Reading the interface of a minibinder against an OmpA-like domain

The starting design is a 64-residue helical minibinder that lays its first helix across an OmpA-like domain-containing protein from Gammaproteobacteria, with its second helix touching alongside.

Target: MLKHIFKTACLLLALTTLSASMSLGQLNYKQARMLKQEGFSLTSEGWSLGLPEKLLFGFDQAEIQAHNQQALQQLSSKLLKYKLDKVKIIGHSDNVGDLTYNLKLSGERAENVAQIFMQQGFRPNHLQVIPRGAEQPLVPNTSPENRAMNQRVNVVIVP

Starting binder: MPSRIERALMKGKLLQLRDEIAEIRRRGPGSPAARRSLARYERAYREILREYREALREAREAAQ

Folding the sequences together gives this model.
Amino acid sequence: MLKHIFKTACLLLALTTLSASMSLGQLNYKQARMLKQEGFSLTSEGWSLGLPEKLLFGFDQAEIQAHNQQALQQLSSKLLKYKLDKVKIIGHSDNVGDLTYNLKLSGERAENVAQIFMQQGFRPNHLQVIPRGAEQPLVPNTSPENRAMNQRVNVVIVP
Amino acid sequence: MPSRIERALMKGKLLQLRDEIAEIRRRGPGSPAARRSLARYERAYREILREYREALREAREAAQ
């Protein structure tokens, strides 16, 4: 009886560890390690990387500067090398100024990042561009520091 | 700590700002708009340079 209960407990433990691995493990170990090294974090939406808009774009501009295109090209090529060919590219802004304008600009910015990914080999139907503007902020828009954190383009891996 | 790609983006932005500042200074900032652009670029350059130097220091300490 005791040995049967122990074997049943071990099977339940193995099932729970396998289930947790499967919920995190739509990626293999090498993929997850590479993403962590590139600065991705595992969130409720999946492996996500935030790119500060102040580094990618000029003020009120959606164009990606030439000096910064190479970094995005290298990122997108590395994702493809590791068989991570499906992403969401999400435009975020803070809540300062006209919200409709911020939504439009954040969408244009995200689309321009997606264009670089497509130029490197991502298929258009494997990229989802999501303009969120000030919706679903990363942190409360209650300080200049927090508002700066919300001014980003997120790259989210789709397993 | 800033990621490798974020450090690369900082470097690229600094190179861009350096080139823009140098061009405005070469021509002479004769208009109010050009002077405002120069001041904005110089502030952005100083801010990003400070962040980049800190990011490089943190990366060296993590490698030790």

On the first helix, binder I5, L9 and M10 meet a largely hydrophobic surface that includes target L51, L55, L56 and L75. Binder K13 hydrogen-bonds to the backbone of target F57, while binder L15 and Q16 rest on target H67 and Q65, respectively. On the second helix, binder I48 touches target L55, and binder E47 and E51 form salt bridges with target K54.

All structures and binding effects here are a model's informed guesses, not measurements. Each design makes one swap in the binder and is compared with the reference, the best design so far.

We begin with K13→A, which is predicted to bind about as well as the reference. Alanine still touches target L55 but gives up the hydrogen bond to the target F57 backbone. New contacts, binder Q16 with target H67 and binder Y41 with target F59, may offset that loss. The reference keeps its lysine.

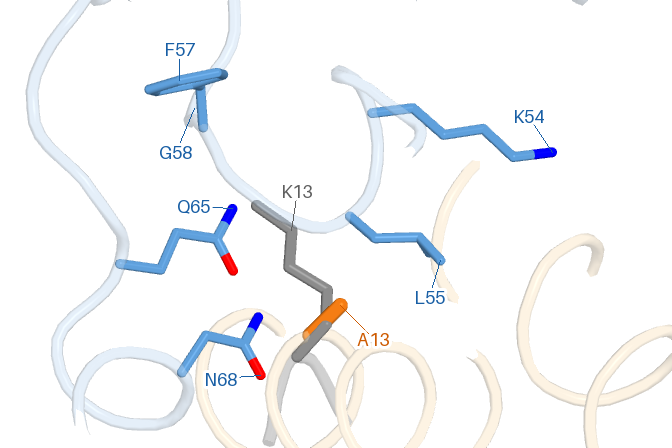
K13→A near target K54, L55 and F57, with the old side chain gray, the new one orange and target residues blue. Each close-up shows one of several predicted models, with close polar atoms joined by dashes; the text counts only contacts that most of the models share.

With L9→F, the binder is expected to bind far less avidly. Leucine sits against target L55, L56 and N68, and phenylalanine additionally reaches target L51, A71 and L72. Touching more is not the same as fitting better: the rigid ring is probably too bulky here. Leucine stays.

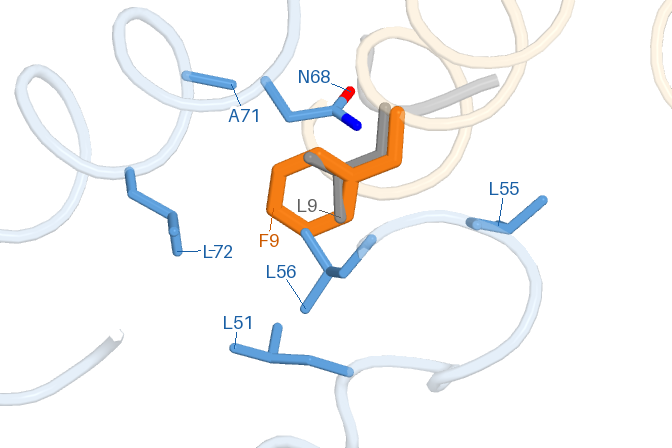
L9→F among target L51, L55, L56, N68, A71 and L72.

E47→Y is a predicted step back from the reference. Tyrosine lacks the negative charge that pairs with target K54 and finds no lasting partner. Binder E51 also loses its salt bridge, and binder I48 its contact with target L55, suggesting that this part of the second helix loosens. We keep glutamate.

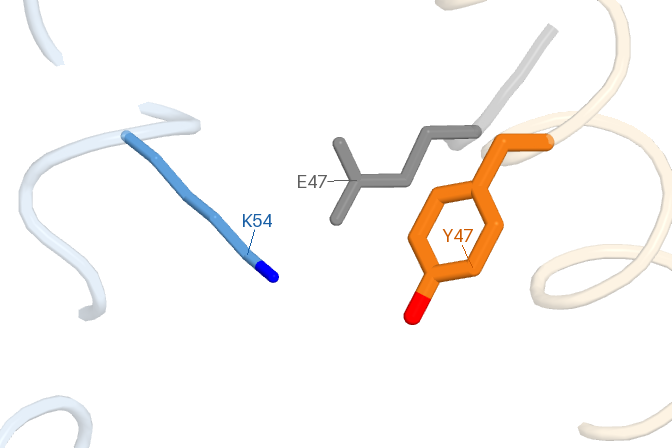
E47→Y beside target K54.

Of the reference and the K13→F design, the better predicted binder is the reference, by far. The model cannot place the variant with confidence, so we have no new contacts to read. Since alanine was tolerated, the missing hydrogen bond is unlikely to be the whole story, and the ring may simply not fit.

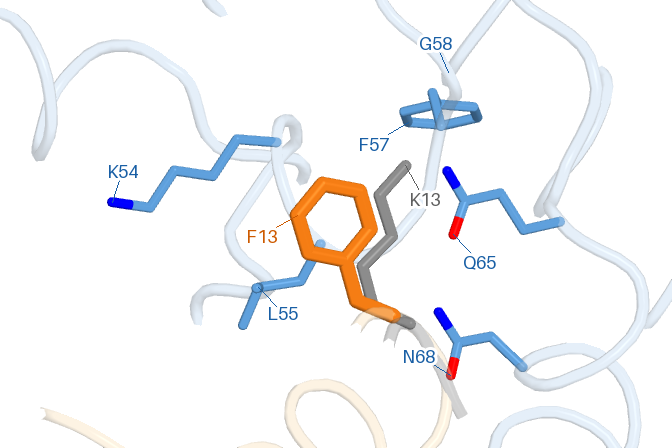
K13→F near target K54, L55, F57 and Q65.

The takeaway for G12→H is that predicted binding deteriorates sharply. Glycine only grazes target H67 and N68. Histidine presses against target H67, and binder L15 loses its own contact there. Glycine probably leaves room for the helix to lie close, and it remains in the reference.

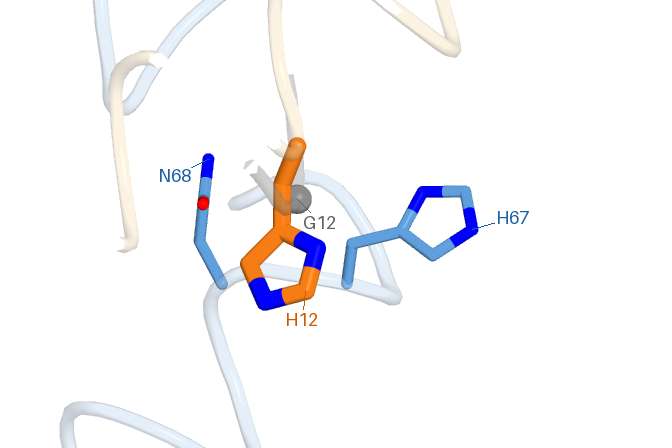
G12→H beside target H67 and N68.

Set against the reference, I48→V comes out level in the prediction. Valine is a carbon shorter but still meets target L55, which seems to be enough. Binder R4 no longer sits near the like charge of target K78, with no evident benefit. The swap is not carried forward.

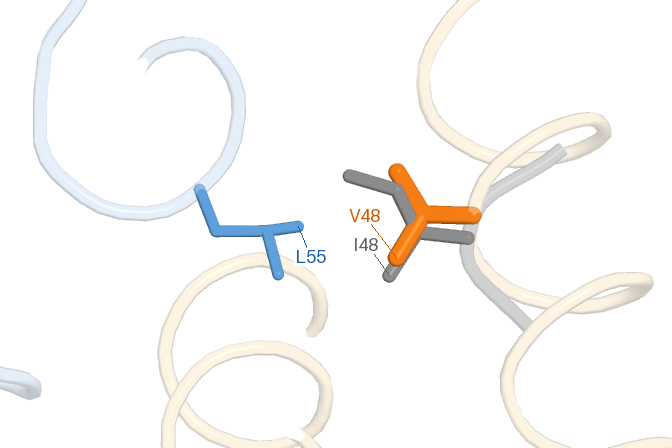
I48→V beside target L55.

With Q16→D, the binder is expected to hold the target more tightly. Glutamine only leans on target Q65. Aspartate keeps that contact, adds packing on target H67, and hydrogen-bonds to both its backbone and its side chain. A short carboxylate appears well placed to accept hydrogen bonds from this loop. This design becomes the reference.

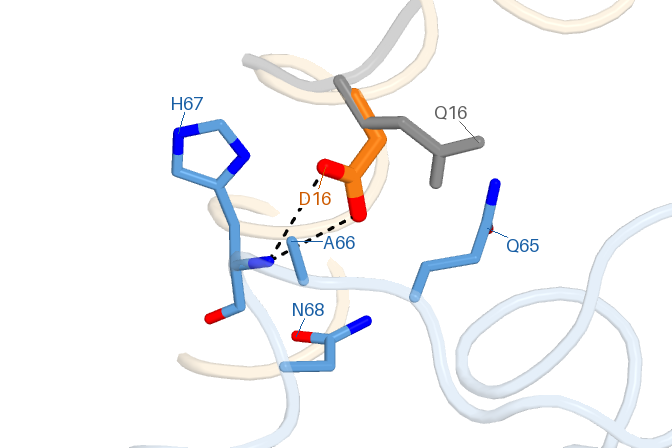
Q16→D near target Q65, H67 and N68.

L9→F, now made alongside D16, is a large predicted regression. The ring again extends to target A71 and L72, and the backbone hydrogen bond to target N68 survives, but binder I5 loses touch with target L51. Crowding remains the likely reading, and leucine is retained.

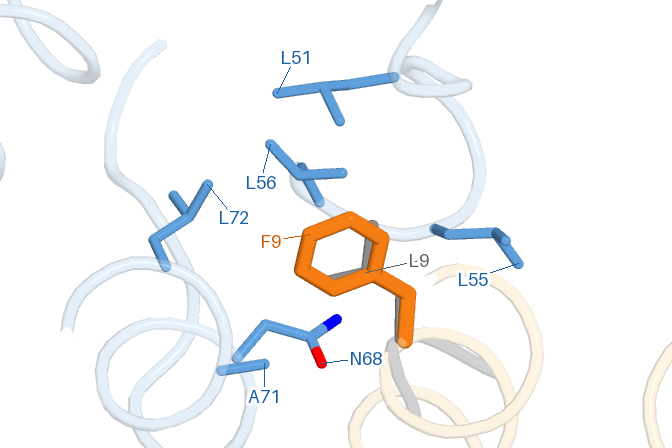
L9→F among target L51, L55, L56, N68, A71 and L72.

Between the A44→R design and the reference, the prediction prefers the reference. Alanine has no steady partner, whereas arginine lies against target K54 and hydrogen-bonds to its backbone. It also brings positive charge next to positive charge, which plausibly costs more than the new bond earns.

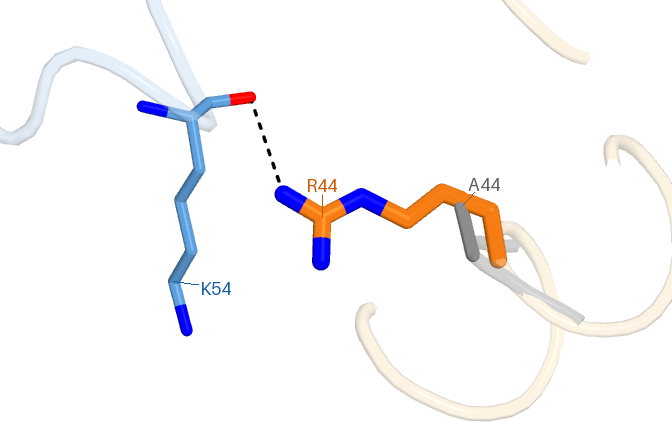
A44→R beside target K54.

For K13→D, the message is a steep fall in predicted binding. In the current reference, lysine touches target L55 and donates hydrogen bonds to the backbone of target K54 and F57. With aspartate, no reliable binding arrangement emerges. A negative charge facing backbone carbonyl oxygens may be worse than the empty space alanine leaves. Lysine stays.

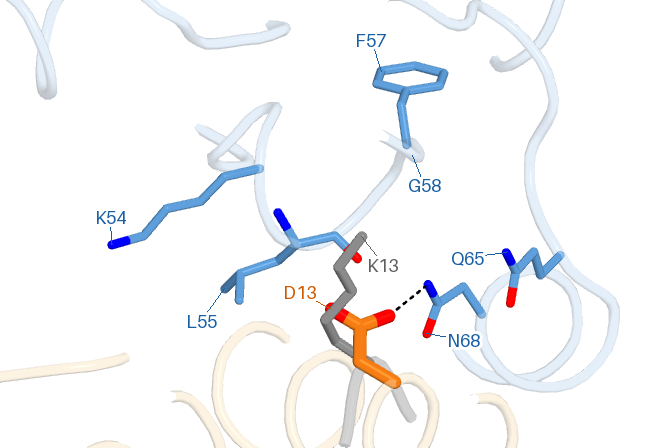
K13→D near target K54, L55 and F57.

Compared with the reference, Y41→H is predicted to bind better. Tyrosine makes no steady contact in this background, while histidine settles against target F59, and binder E20 gains a hydrogen bond to target Q65. The smaller ring may seat more easily beside the phenylalanine. The new reference carries D16 and H41.

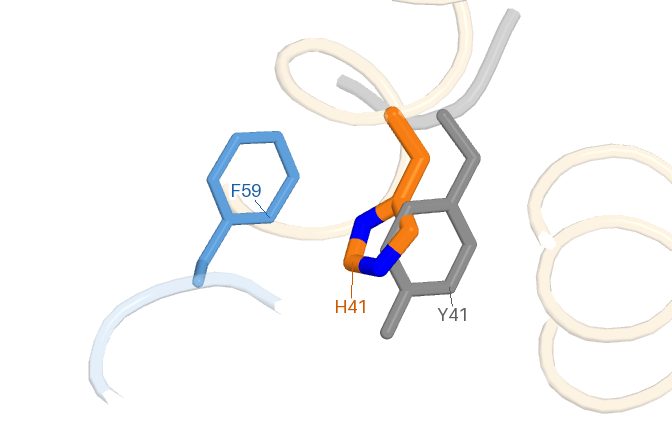
Y41→H beside target F59.

With D16→I, the binder is predicted to bind less avidly. Isoleucine still lies against target Q65 and H67, but its hydrocarbon side chain cannot keep the hydrogen bond to H67. This points to polar bonding as the value of aspartate, which we keep.

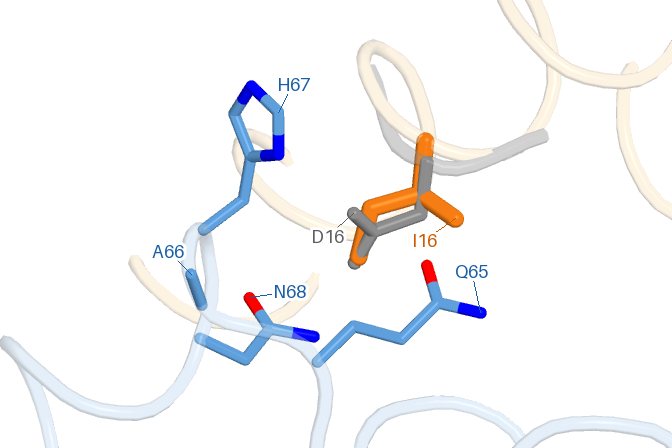
D16→I near target Q65 and H67.

K13→A, made in the present background, ranks below the reference in predicted binding. Lysine now packs on target K54 and L55 and hydrogen-bonds to target Q65 and the backbone of target K54 and F57. Alanine retains only the L55 contact. The same swap was neutral earlier, presumably because lysine then had less to lose. It stays in place.

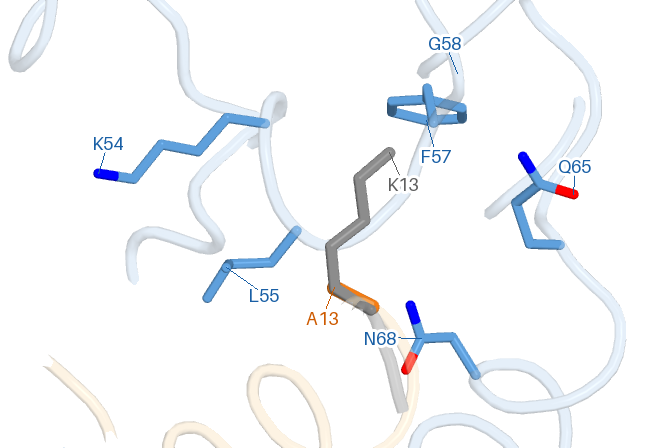
K13→A near target K54, L55, F57 and Q65.

Of the reference and the I5→L design, the stronger predicted binder is the variant. Isoleucine touches target L49, L51, A71 and L75, leucine only L75, and binder E6 leaves target P52. Meanwhile, binder S3 gains a hydrogen bond to the target E38 backbone, and binder E47 regains its salt bridge with target K54. Local packing does not explain the gain; leucine, which suits helices better, may let the binder settle differently. L5 joins the reference.

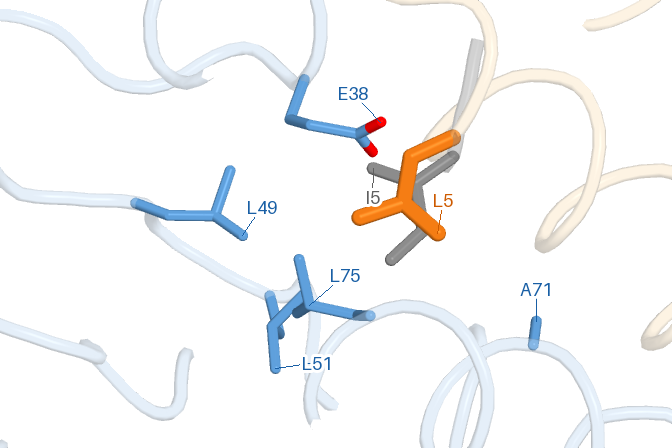
I5→L near target E38, L49, L51, A71 and L75.

The lesson of R25→L is that predicted binding holds steady. Neither side chain has a stable contact with the target. A salt bridge appears between binder R40 and target D60 without a clear gain, and the reference is unchanged.

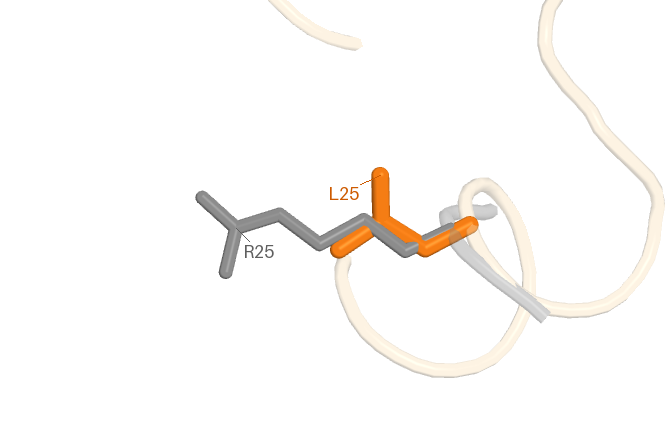
R25→L, with no target residue close enough to draw.

Against the reference, D16→L is predicted to be much worse. Leucine keeps contact with target Q65 and bonds to target H67 through its own backbone, but aspartate's side-chain hydrogen bonds are gone. Binder L9 loses its bond to target N68, binder L15 its packing on target H67, and binder E20 its bond to target Q65. This wider disruption may be why leucine costs more than isoleucine. Aspartate remains.

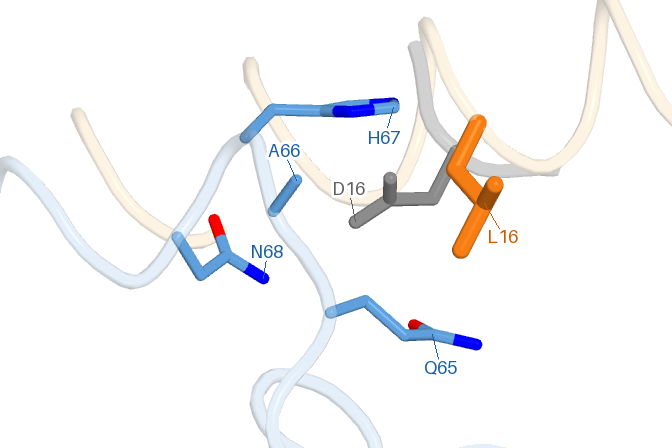
D16→L near target Q65, H67 and N68.

With H41→V, the binder is expected to grip less firmly. Valine makes no steady contact with target F59, and binder R40 loses its packing there too. Binder K13 gains packing on target Q65, but the binder E20 hydrogen bond and E47 salt bridge disappear. Valine seems too short and tyrosine less well seated, so we keep histidine.

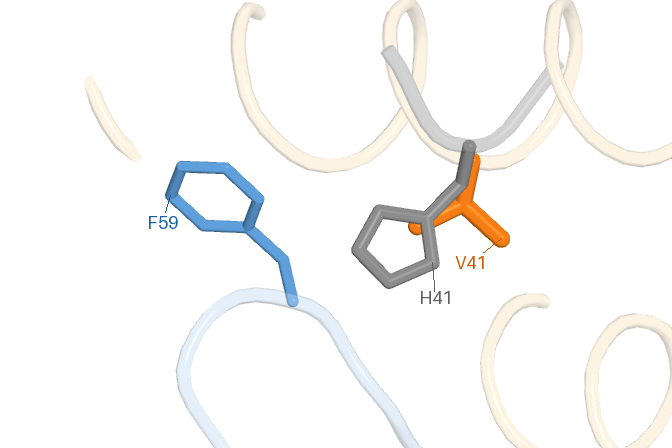
H41→V beside target F59.

The best design overall carries I5→L, Q16→D and Y41→H. It is predicted to bind far better than the start, with a confidently modelled interface.

Final binder: MPSRLERALMKGKLLDLRDEIAEIRRRGPGSPAARRSLARHERAYREILREYREALREAREAAQ

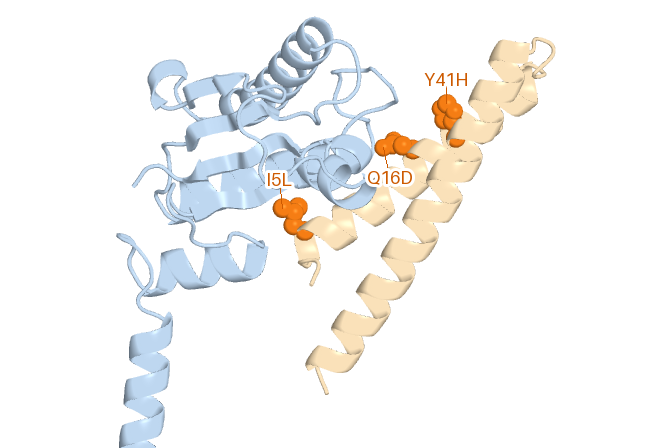
The whole final complex, with the target pale blue, the binder pale orange and side chains that differ from the start as orange spheres.

What does this target want? Along its hydrophobic surface, the predictions favor aliphatic side chains of moderate size: leucine at binder position 5 against target L75, and leucine at 9 against target L55 and L56. Binder M10 and I48 also cover target L55, with valine serving equally at 48. Beside this surface, they favor glycine at binder position 12, lysine at 13 to bond with the target backbone, and aspartate at 16 to bond with target H67. On the second helix, they favor histidine at 41 against target F59 and glutamate at 47, which joins binder E51 in pairing with target K54.

The predictions argue against bulky rings at binder positions 9, 12 and 13, negative charge at 13, hydrophobic replacements at 16, valine at 41, and adding positive charge or removing negative charge near target K54. Throughout, they favor side chains whose size and chemistry match their partners over those that merely touch more of the target.